The target is an HMA (heavy-metal-associated) domain-containing protein from Alcaligenaceae, possibly just one domain of the full protein. Its site spans one face of a helix and the neighbouring strands and loops.

Target sequence: MEAATLKRSSQKTATLRVVGLRGPSCADTVDRALAAVPGVSEVTVSLADEKATVTFDTAQVSVQRLQVAVQDAGYEALKPVHGEDGNCCGGCGG

Starting minibinder, 91 residues: SMRKMARLMLNNFDSVLDELAERSEAIEANPQMSKAQKIAEIEDALDIASRTQARIRALGRILPRKAARLERKARRVMRRIRRALRRVRAN

This is the structural model for those sequences.
Amino acid sequence: MEAATLKRSSQKTATLRVVGLRGPSCADTVDRALAAVPGVSEVTVSLADEKATVTFDTAQVSVQRLQVAVQDAGYEALKPVHGEDGNCCGGCGG
Amino acid sequence: SMRKMARLMLNNFDSVLDELAERSEAIEANPQMSKAQKIAEIEDALDIASRTQARIRALGRILPRKAARLERKARRVMRRIRRALRRVRAN
Repeated sequence: MEAATLKRSSQKTATLRVVGLRGPSCADTVDRALAAVPGVSEVTVSLADEKATVTFDTAQVSVQRLQVAVQDAGYEALKPVHGEDGNCCGGCGG
Repeated sequence: SMRKMARLMLNNFDSVLDELAERSEAIEANPQMSKAQKIAEIEDALDIASRTQARIRALGRILPRKAARLERKARRVMRRIRRALRRVRAN
């Protein structure tokens, strides 16, 4: 479609850590819950990585709304922690 | 461990509460949004905040002090969002 450039400018991909992915049926449940959200175009759930990768339209849906969708399915979705807690806090930005 | 995971979840909820408060104020102040758009977006923020409060409360069995502090914060954030919504509706 001729709107591909516009879709790319409003589309973003977020990765969420999903707590409690134990098997393929749990991953399928999370996949369906996220795919049902208006504005979501692609969902990939990795059982091995305990992560969901979601491509969505930022004009229609927020990451916080995606987290709610996973919660409604019976799981918890976390933004990836910045594992650089050993780096300086606050003051290191200068 | 169960406590480490609960701490990560509560830290995430703390961040979500900050984002929702800032979002509702930015929406209220946005001159390019209609009244109907502002109401819908602020109601969305309030719904998410309410759900977040419930999740924080559930973690009180594992980390009672941190959950109680964040639940008080969630109540403050929801009061701010409700006031912003009331102001938009009155306009």

All structures and outcomes here are computed, with a modelled interface rather than an experiment settling each comparison.

At the start, the binder's first helix runs past target V19, E76, L78, Q67, Q64 and K79, while its second faces target R65, V68, Q71 and D72. Substitutions are always in the binder. Each variant is built on and compared with the baseline, the best design up to that point.

## F13Y + E41R

What happens with F13Y in the first helix and E41R in the second?

The variant is predicted to bind far better, and both substitutions enter the baseline. Binder F13 rests against target E76, and tyrosine keeps that contact while its hydroxyl allows a hydrogen bond. Binder E41 has no regular partner, whereas R41 hydrogen-bonds to the backbone of target A59. Either or both could account for the gain.

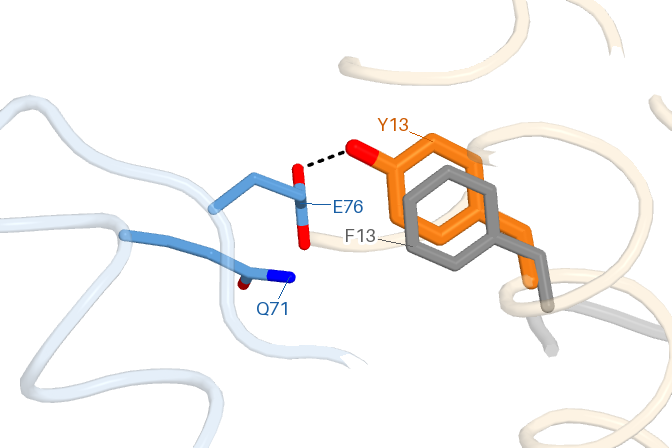
F13Y beside target Q71 and E76, with the old side chain gray, the new one orange and target residues blue. Here and below, any dashes link polar atoms that lie close in one sampled model; the description keeps to bonds found in a majority of the models.

## L8M + M9E

How does the first helix take L8M + M9E?

Predicted binding is much weaker, and the baseline stays. Binder L8 only grazes target R17 and L78, while binder M9 lies against target E76. The variant cannot be placed reliably, so its contacts are unknown. Repulsion between the new glutamate and E76 is plausible, though L8M may contribute.

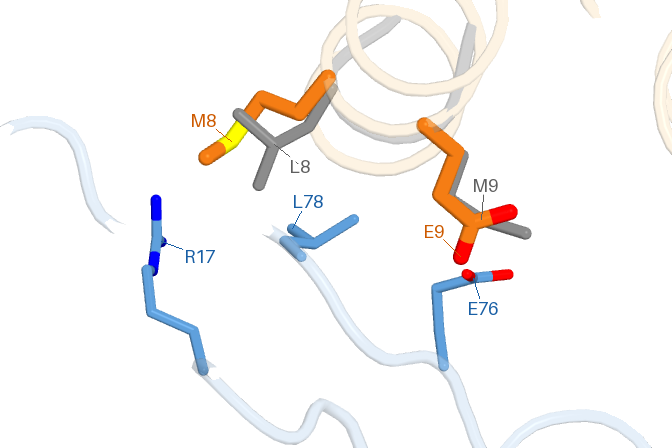
L8M + M9E laid onto the baseline pose, near target R17, E76 and L78.

## I48Q

What does I48Q do in the second helix?

It is predicted to weaken binding greatly and is dropped. Binder I48 nestles against target Q64, R65 and V68, but with glutamine no dependable bound arrangement emerges. The valine and the carbon stems of its polar neighbours probably form a greasy patch that suits an amide poorly.

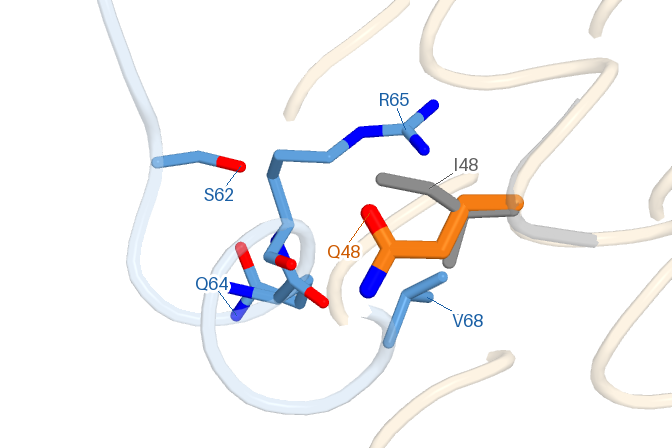
I48Q overlaid on the baseline pose, with target S62, Q64, R65 and V68.

## D47E + I48R

How does D47E + I48R, also in the second helix, fare?

It is predicted to bind far worse and is set aside. In the baseline, binder D47 forms a salt bridge with target R65, which binder I48 also touches. The variant's placement is uncertain. D47E keeps its charge and adds length, while I48R would bring a positive charge beside R65. The latter seems more disruptive, but the pair does not separate them.

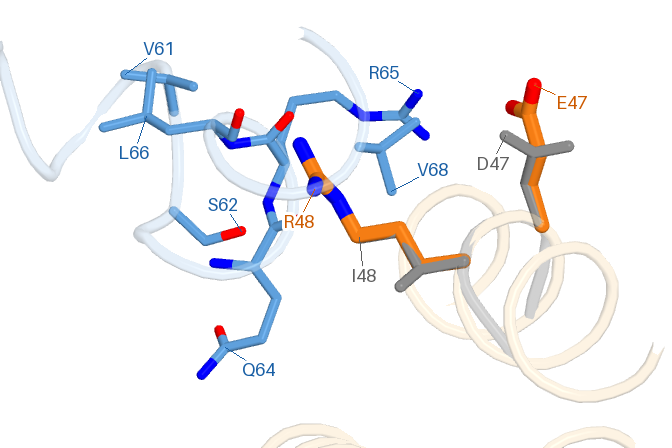
D47E + I48R on the baseline pose, with target residues including Q64, R65 and V68.

## I48A

What follows from the smaller side chain of I48A?

Binding is predicted to be much weaker, so isoleucine stays. No reliable complex is modelled. Alanine is nonpolar but probably too short to cover target Q64, R65 and V68 as isoleucine does. Together with I48Q, this suggests that the position needs both bulk and hydrophobicity.

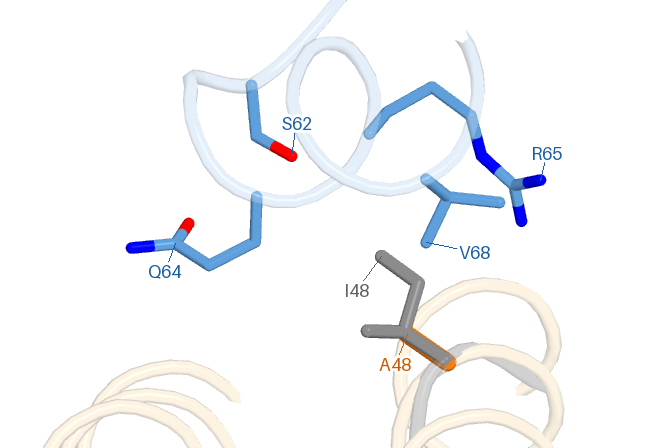
I48A superposed on the baseline pose, facing target S62, Q64, R65 and V68.

## M9R + E19L

What comes of M9R + E19L along the first helix?

The pair is predicted to weaken binding sharply and is not kept. Binder M9 touches target E76, and binder E19 hydrogen-bonds to target Q64 and pairs with the charge of target K79. Leucine can make neither polar interaction. With no trustworthy structure for the variant, however, the loss cannot be assigned to either substitution.

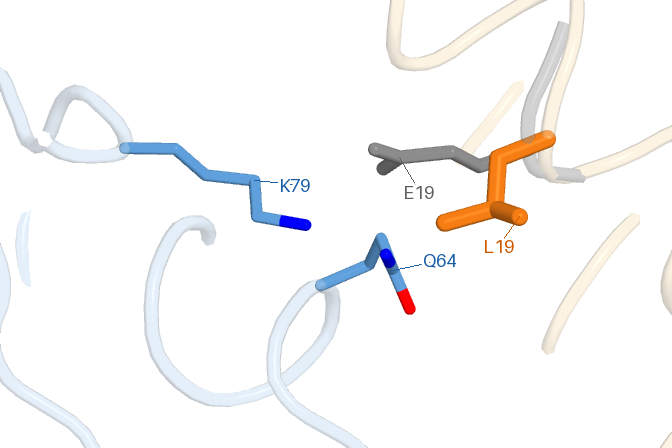
E19L laid onto the baseline pose, beside target Q64 and K79.

## N12E + R55T

How does N12E + R55T, with a change in each helix, compare?

This variant is predicted to bind far worse, leaving the baseline unchanged. Binder N12 hydrogen-bonds to target Q67 and touches L78. Binder R55 lies along target Q71, bonds to its backbone and forms a salt bridge with E76. The variant has no clear docking position. Adding an acid and removing a base near E76 may both be costly.

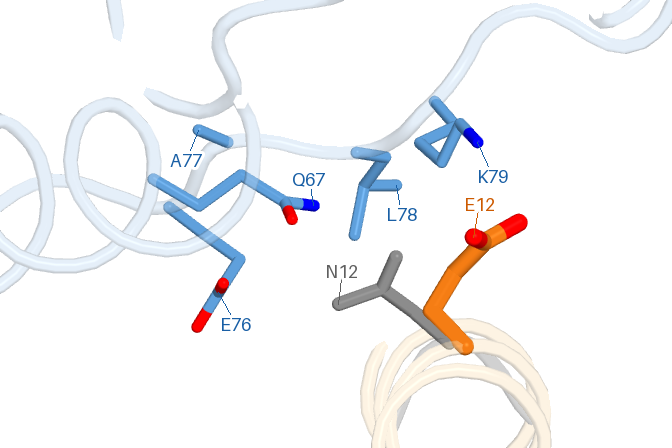
N12E on the baseline pose, near target Q67, E76, A77, L78 and K79.

## N12L

What is the effect of N12L alone?

Predicted binding falls steeply, and asparagine stays. Leucine is of broadly similar size and could in principle lie against target L78, but its side chain cannot reproduce the hydrogen bond to target Q67. The modelled complex is unreliable, so a need for that polar bond remains an inference.

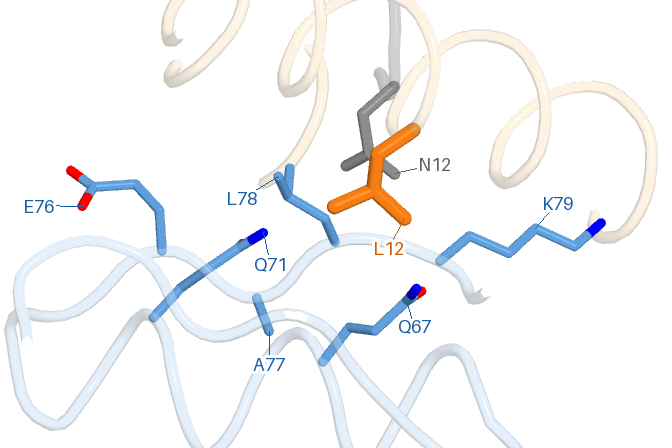
N12L with target residues including Q67, L78 and K79.

## V16N

How does the first helix respond to V16N?

The substitution is predicted to strengthen binding and joins the baseline. Valine simply rests on target Q64. Asparagine keeps that contact and hydrogen-bonds to target Q64, Q67 and K79, so a small amide appears to suit this polar cluster better. Nearby, binder N12 gains a hydrogen bond to the backbone of target K79 and binder S15 also bonds to K79, while binder R23 loses its bond to target S62.

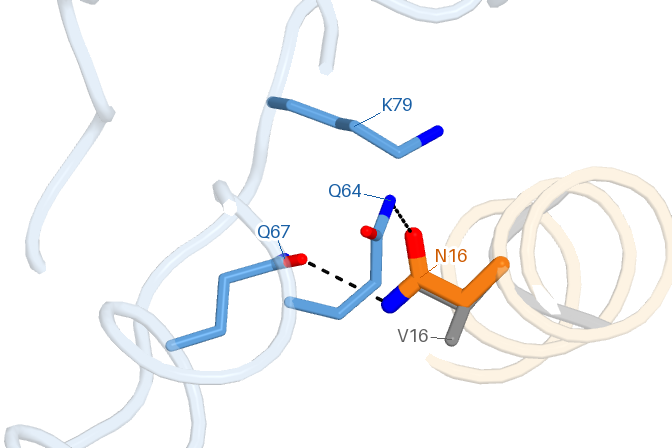
V16N among target Q64, Q67 and K79, with the old binder laid onto the new pose.

## S15Y + R23Y

What do the first-helix tyrosines of S15Y + R23Y bring?

They are predicted to make binding much worse and are dropped. Binder S15 and R23 hydrogen-bond to target K79 and Q64 respectively, whereas the rings merely lean on target K79 and S62. Binder N16 also loses its bond to Q64. The new packing seems a poor exchange for these bonds, though each tyrosine's share is unknown.

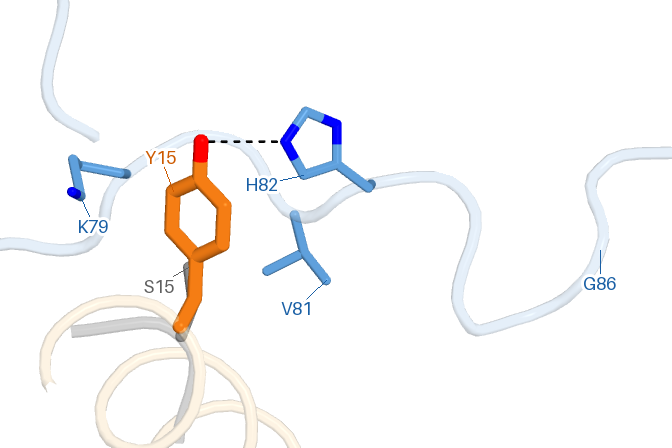
S15Y near target K79, V81, H82 and G86.

## Y13H + I48E

Where does Y13H + I48E stand against the baseline?

It is predicted to bind far worse and is discarded. Binder Y13 touches and bonds to target E76, but histidine finds no lasting partner. E48 only brushes target Q64 and V68, where isoleucine sits snugly. The binder shifts, losing the bond from its R41 to target A59 and the salt bridge from its D47 to target R65. Binder R51 moves away from the like charge of R65, evidently without compensating. A carboxylate on the nonpolar patch is a likely cause, though histidine may add to it.

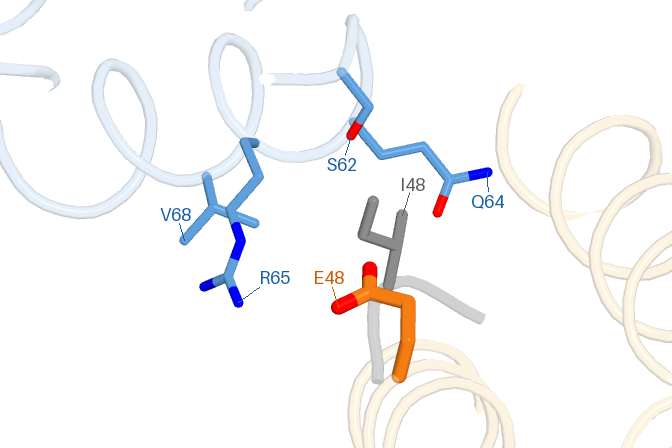
I48E with target S62, Q64, R65 and V68.

## E19I

What does E19I change in the first helix?

Predicted binding is about the same, and the baseline keeps E19. Isoleucine gives up the hydrogen bond to target Q64 and the salt bridge to target K79, scarcely reaching either. Those interactions may be worth little because water competes for them. Losing the glutamate is therefore unlikely to explain M9R + E19L by itself.

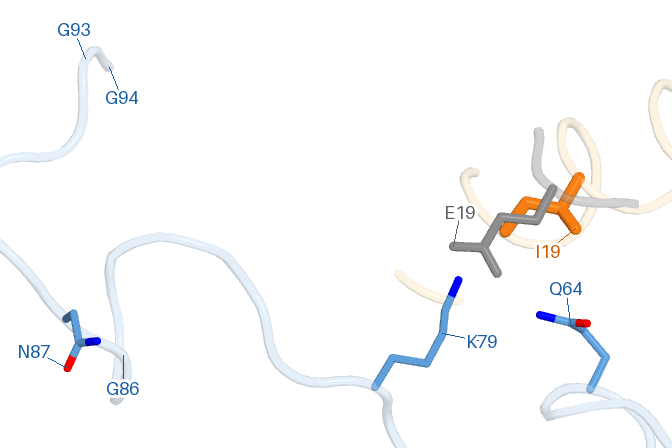
E19I with target residues including Q64 and K79.

## N12Y

How does an aromatic ring fare in N12Y?

Much weaker binding is predicted, so it is not adopted. Tyrosine still lies against target L78 and K79 but lacks asparagine's hydrogen bonds to target Q67 and the K79 backbone. Binder S15 and N16 lose their bonds to K79 too. As with N12L, packing seems no replacement for a compact amide.

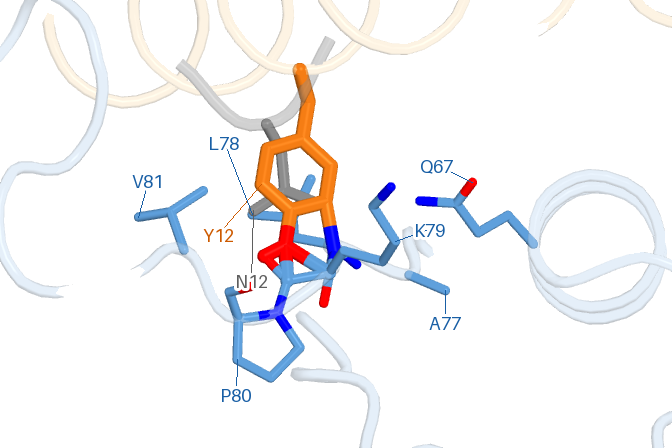
N12Y beside target Q67 and the stretch from A77 to V81.

## Y13Q + N16F

What results from Y13Q + N16F in the first helix?

The variant is predicted to bind far worse, and the baseline holds. Binder Q13 still hydrogen-bonds to target E76 but lacks the ring's packing. Binder F16 presses against target Q64, Q67 and V68 without asparagine's hydrogen bonds, and binder N12 trades its bonds to target Q67 and the K79 backbone for the A77 backbone. New contacts from binder L8 to target L78 and binder R23 to target S62 apparently fall short of compensating. Either substitution could drive the loss.

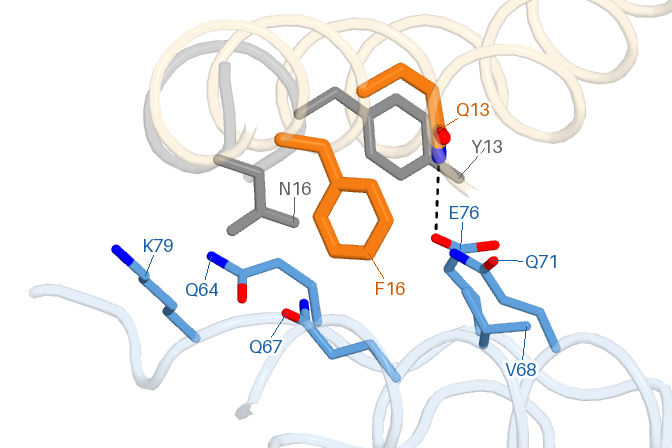
Y13Q + N16F with target Q64, Q67, V68, Q71, E76 and K79.

## M9R + N30Q

What happens when M9R is paired with N30Q, in a binder loop?

Predicted binding is essentially unchanged, and neither is carried forward. Like methionine, R9 lies against target E76, and it adds a salt bridge. Binder position 30 has no consistent target contact with either side chain. The bridge may add little because binder Y13 and R55 already engage E76.

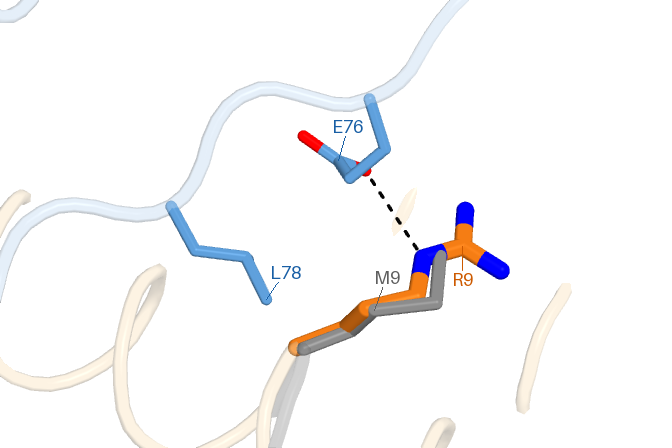
M9R beside target E76 and L78.

## M9R + E28A

How does M9R fare alongside E28A, late in the first helix?

The variant is predicted to bind about as well as the baseline, which stays. Binder R9 again adds a salt bridge to its packing against target E76, and neither E28 nor A28 of the binder engages the target steadily. Arginine thus looks tolerated, and the contacts leave the large loss with M9R + E19L unexplained.

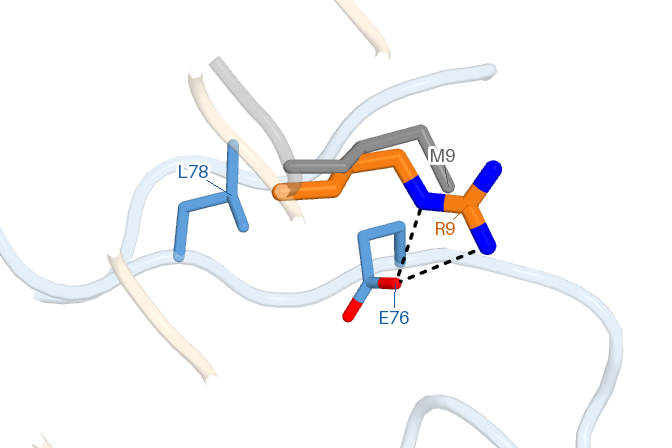
M9R from M9R + E28A, with target E76 and L78.

## What the target favors

The best design is the start plus F13Y + E41R + V16N. It is predicted to bind far better than the start, with a confidently modelled interface.

Its sequence: SMRKMARLMLNNYDSNLDELAERSEAIEANPQMSKAQKIARIEDALDIASRTQARIRALGRILPRKAARLERKARRVMRRIRRALRRVRAN

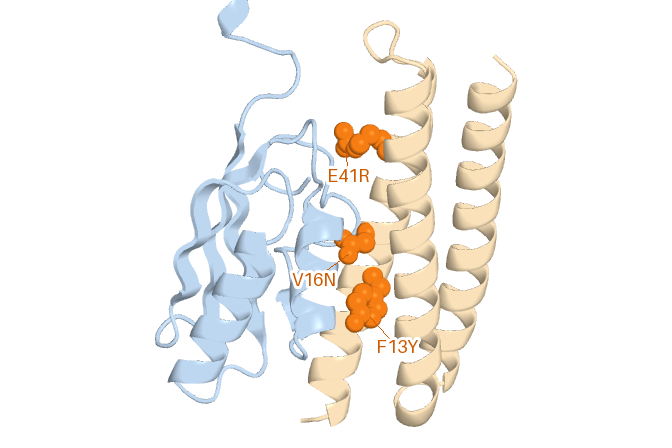
The whole final complex, with the target pale blue, the binder pale orange and the side chains of F13Y + E41R + V16N as orange spheres.

Along the binder's first helix, the predictions favor small polar side chains facing target Q64, Q67 and K79. Asparagines at 12 and 16 have direct support, while the evidence for binder S15 and R23 comes from a paired change. Tyrosine at 13 offers target E76 both a ring and a hydrogen bond, although its benefit is not separated from that of binder R41 reaching the target A59 backbone.

On the second helix, the predictions favor a bulky hydrophobic residue, isoleucine, at 48 against target Q64, R65 and V68. Complementary charges surround it, none tested alone: binder D44 and D47 with target R65, binder R51 with target D72, and binder R55 with target E76.

Binder positions 9 and 19 are more flexible, accepting arginine and isoleucine respectively in separate variants, though M9R + E19L and L8M + M9E are strongly disfavored. Above all, the predictions argue against making position 48 small or polar, and against trading the compact hydrogen-bonding residues near target Q67 and K79 for greasy or aromatic ones.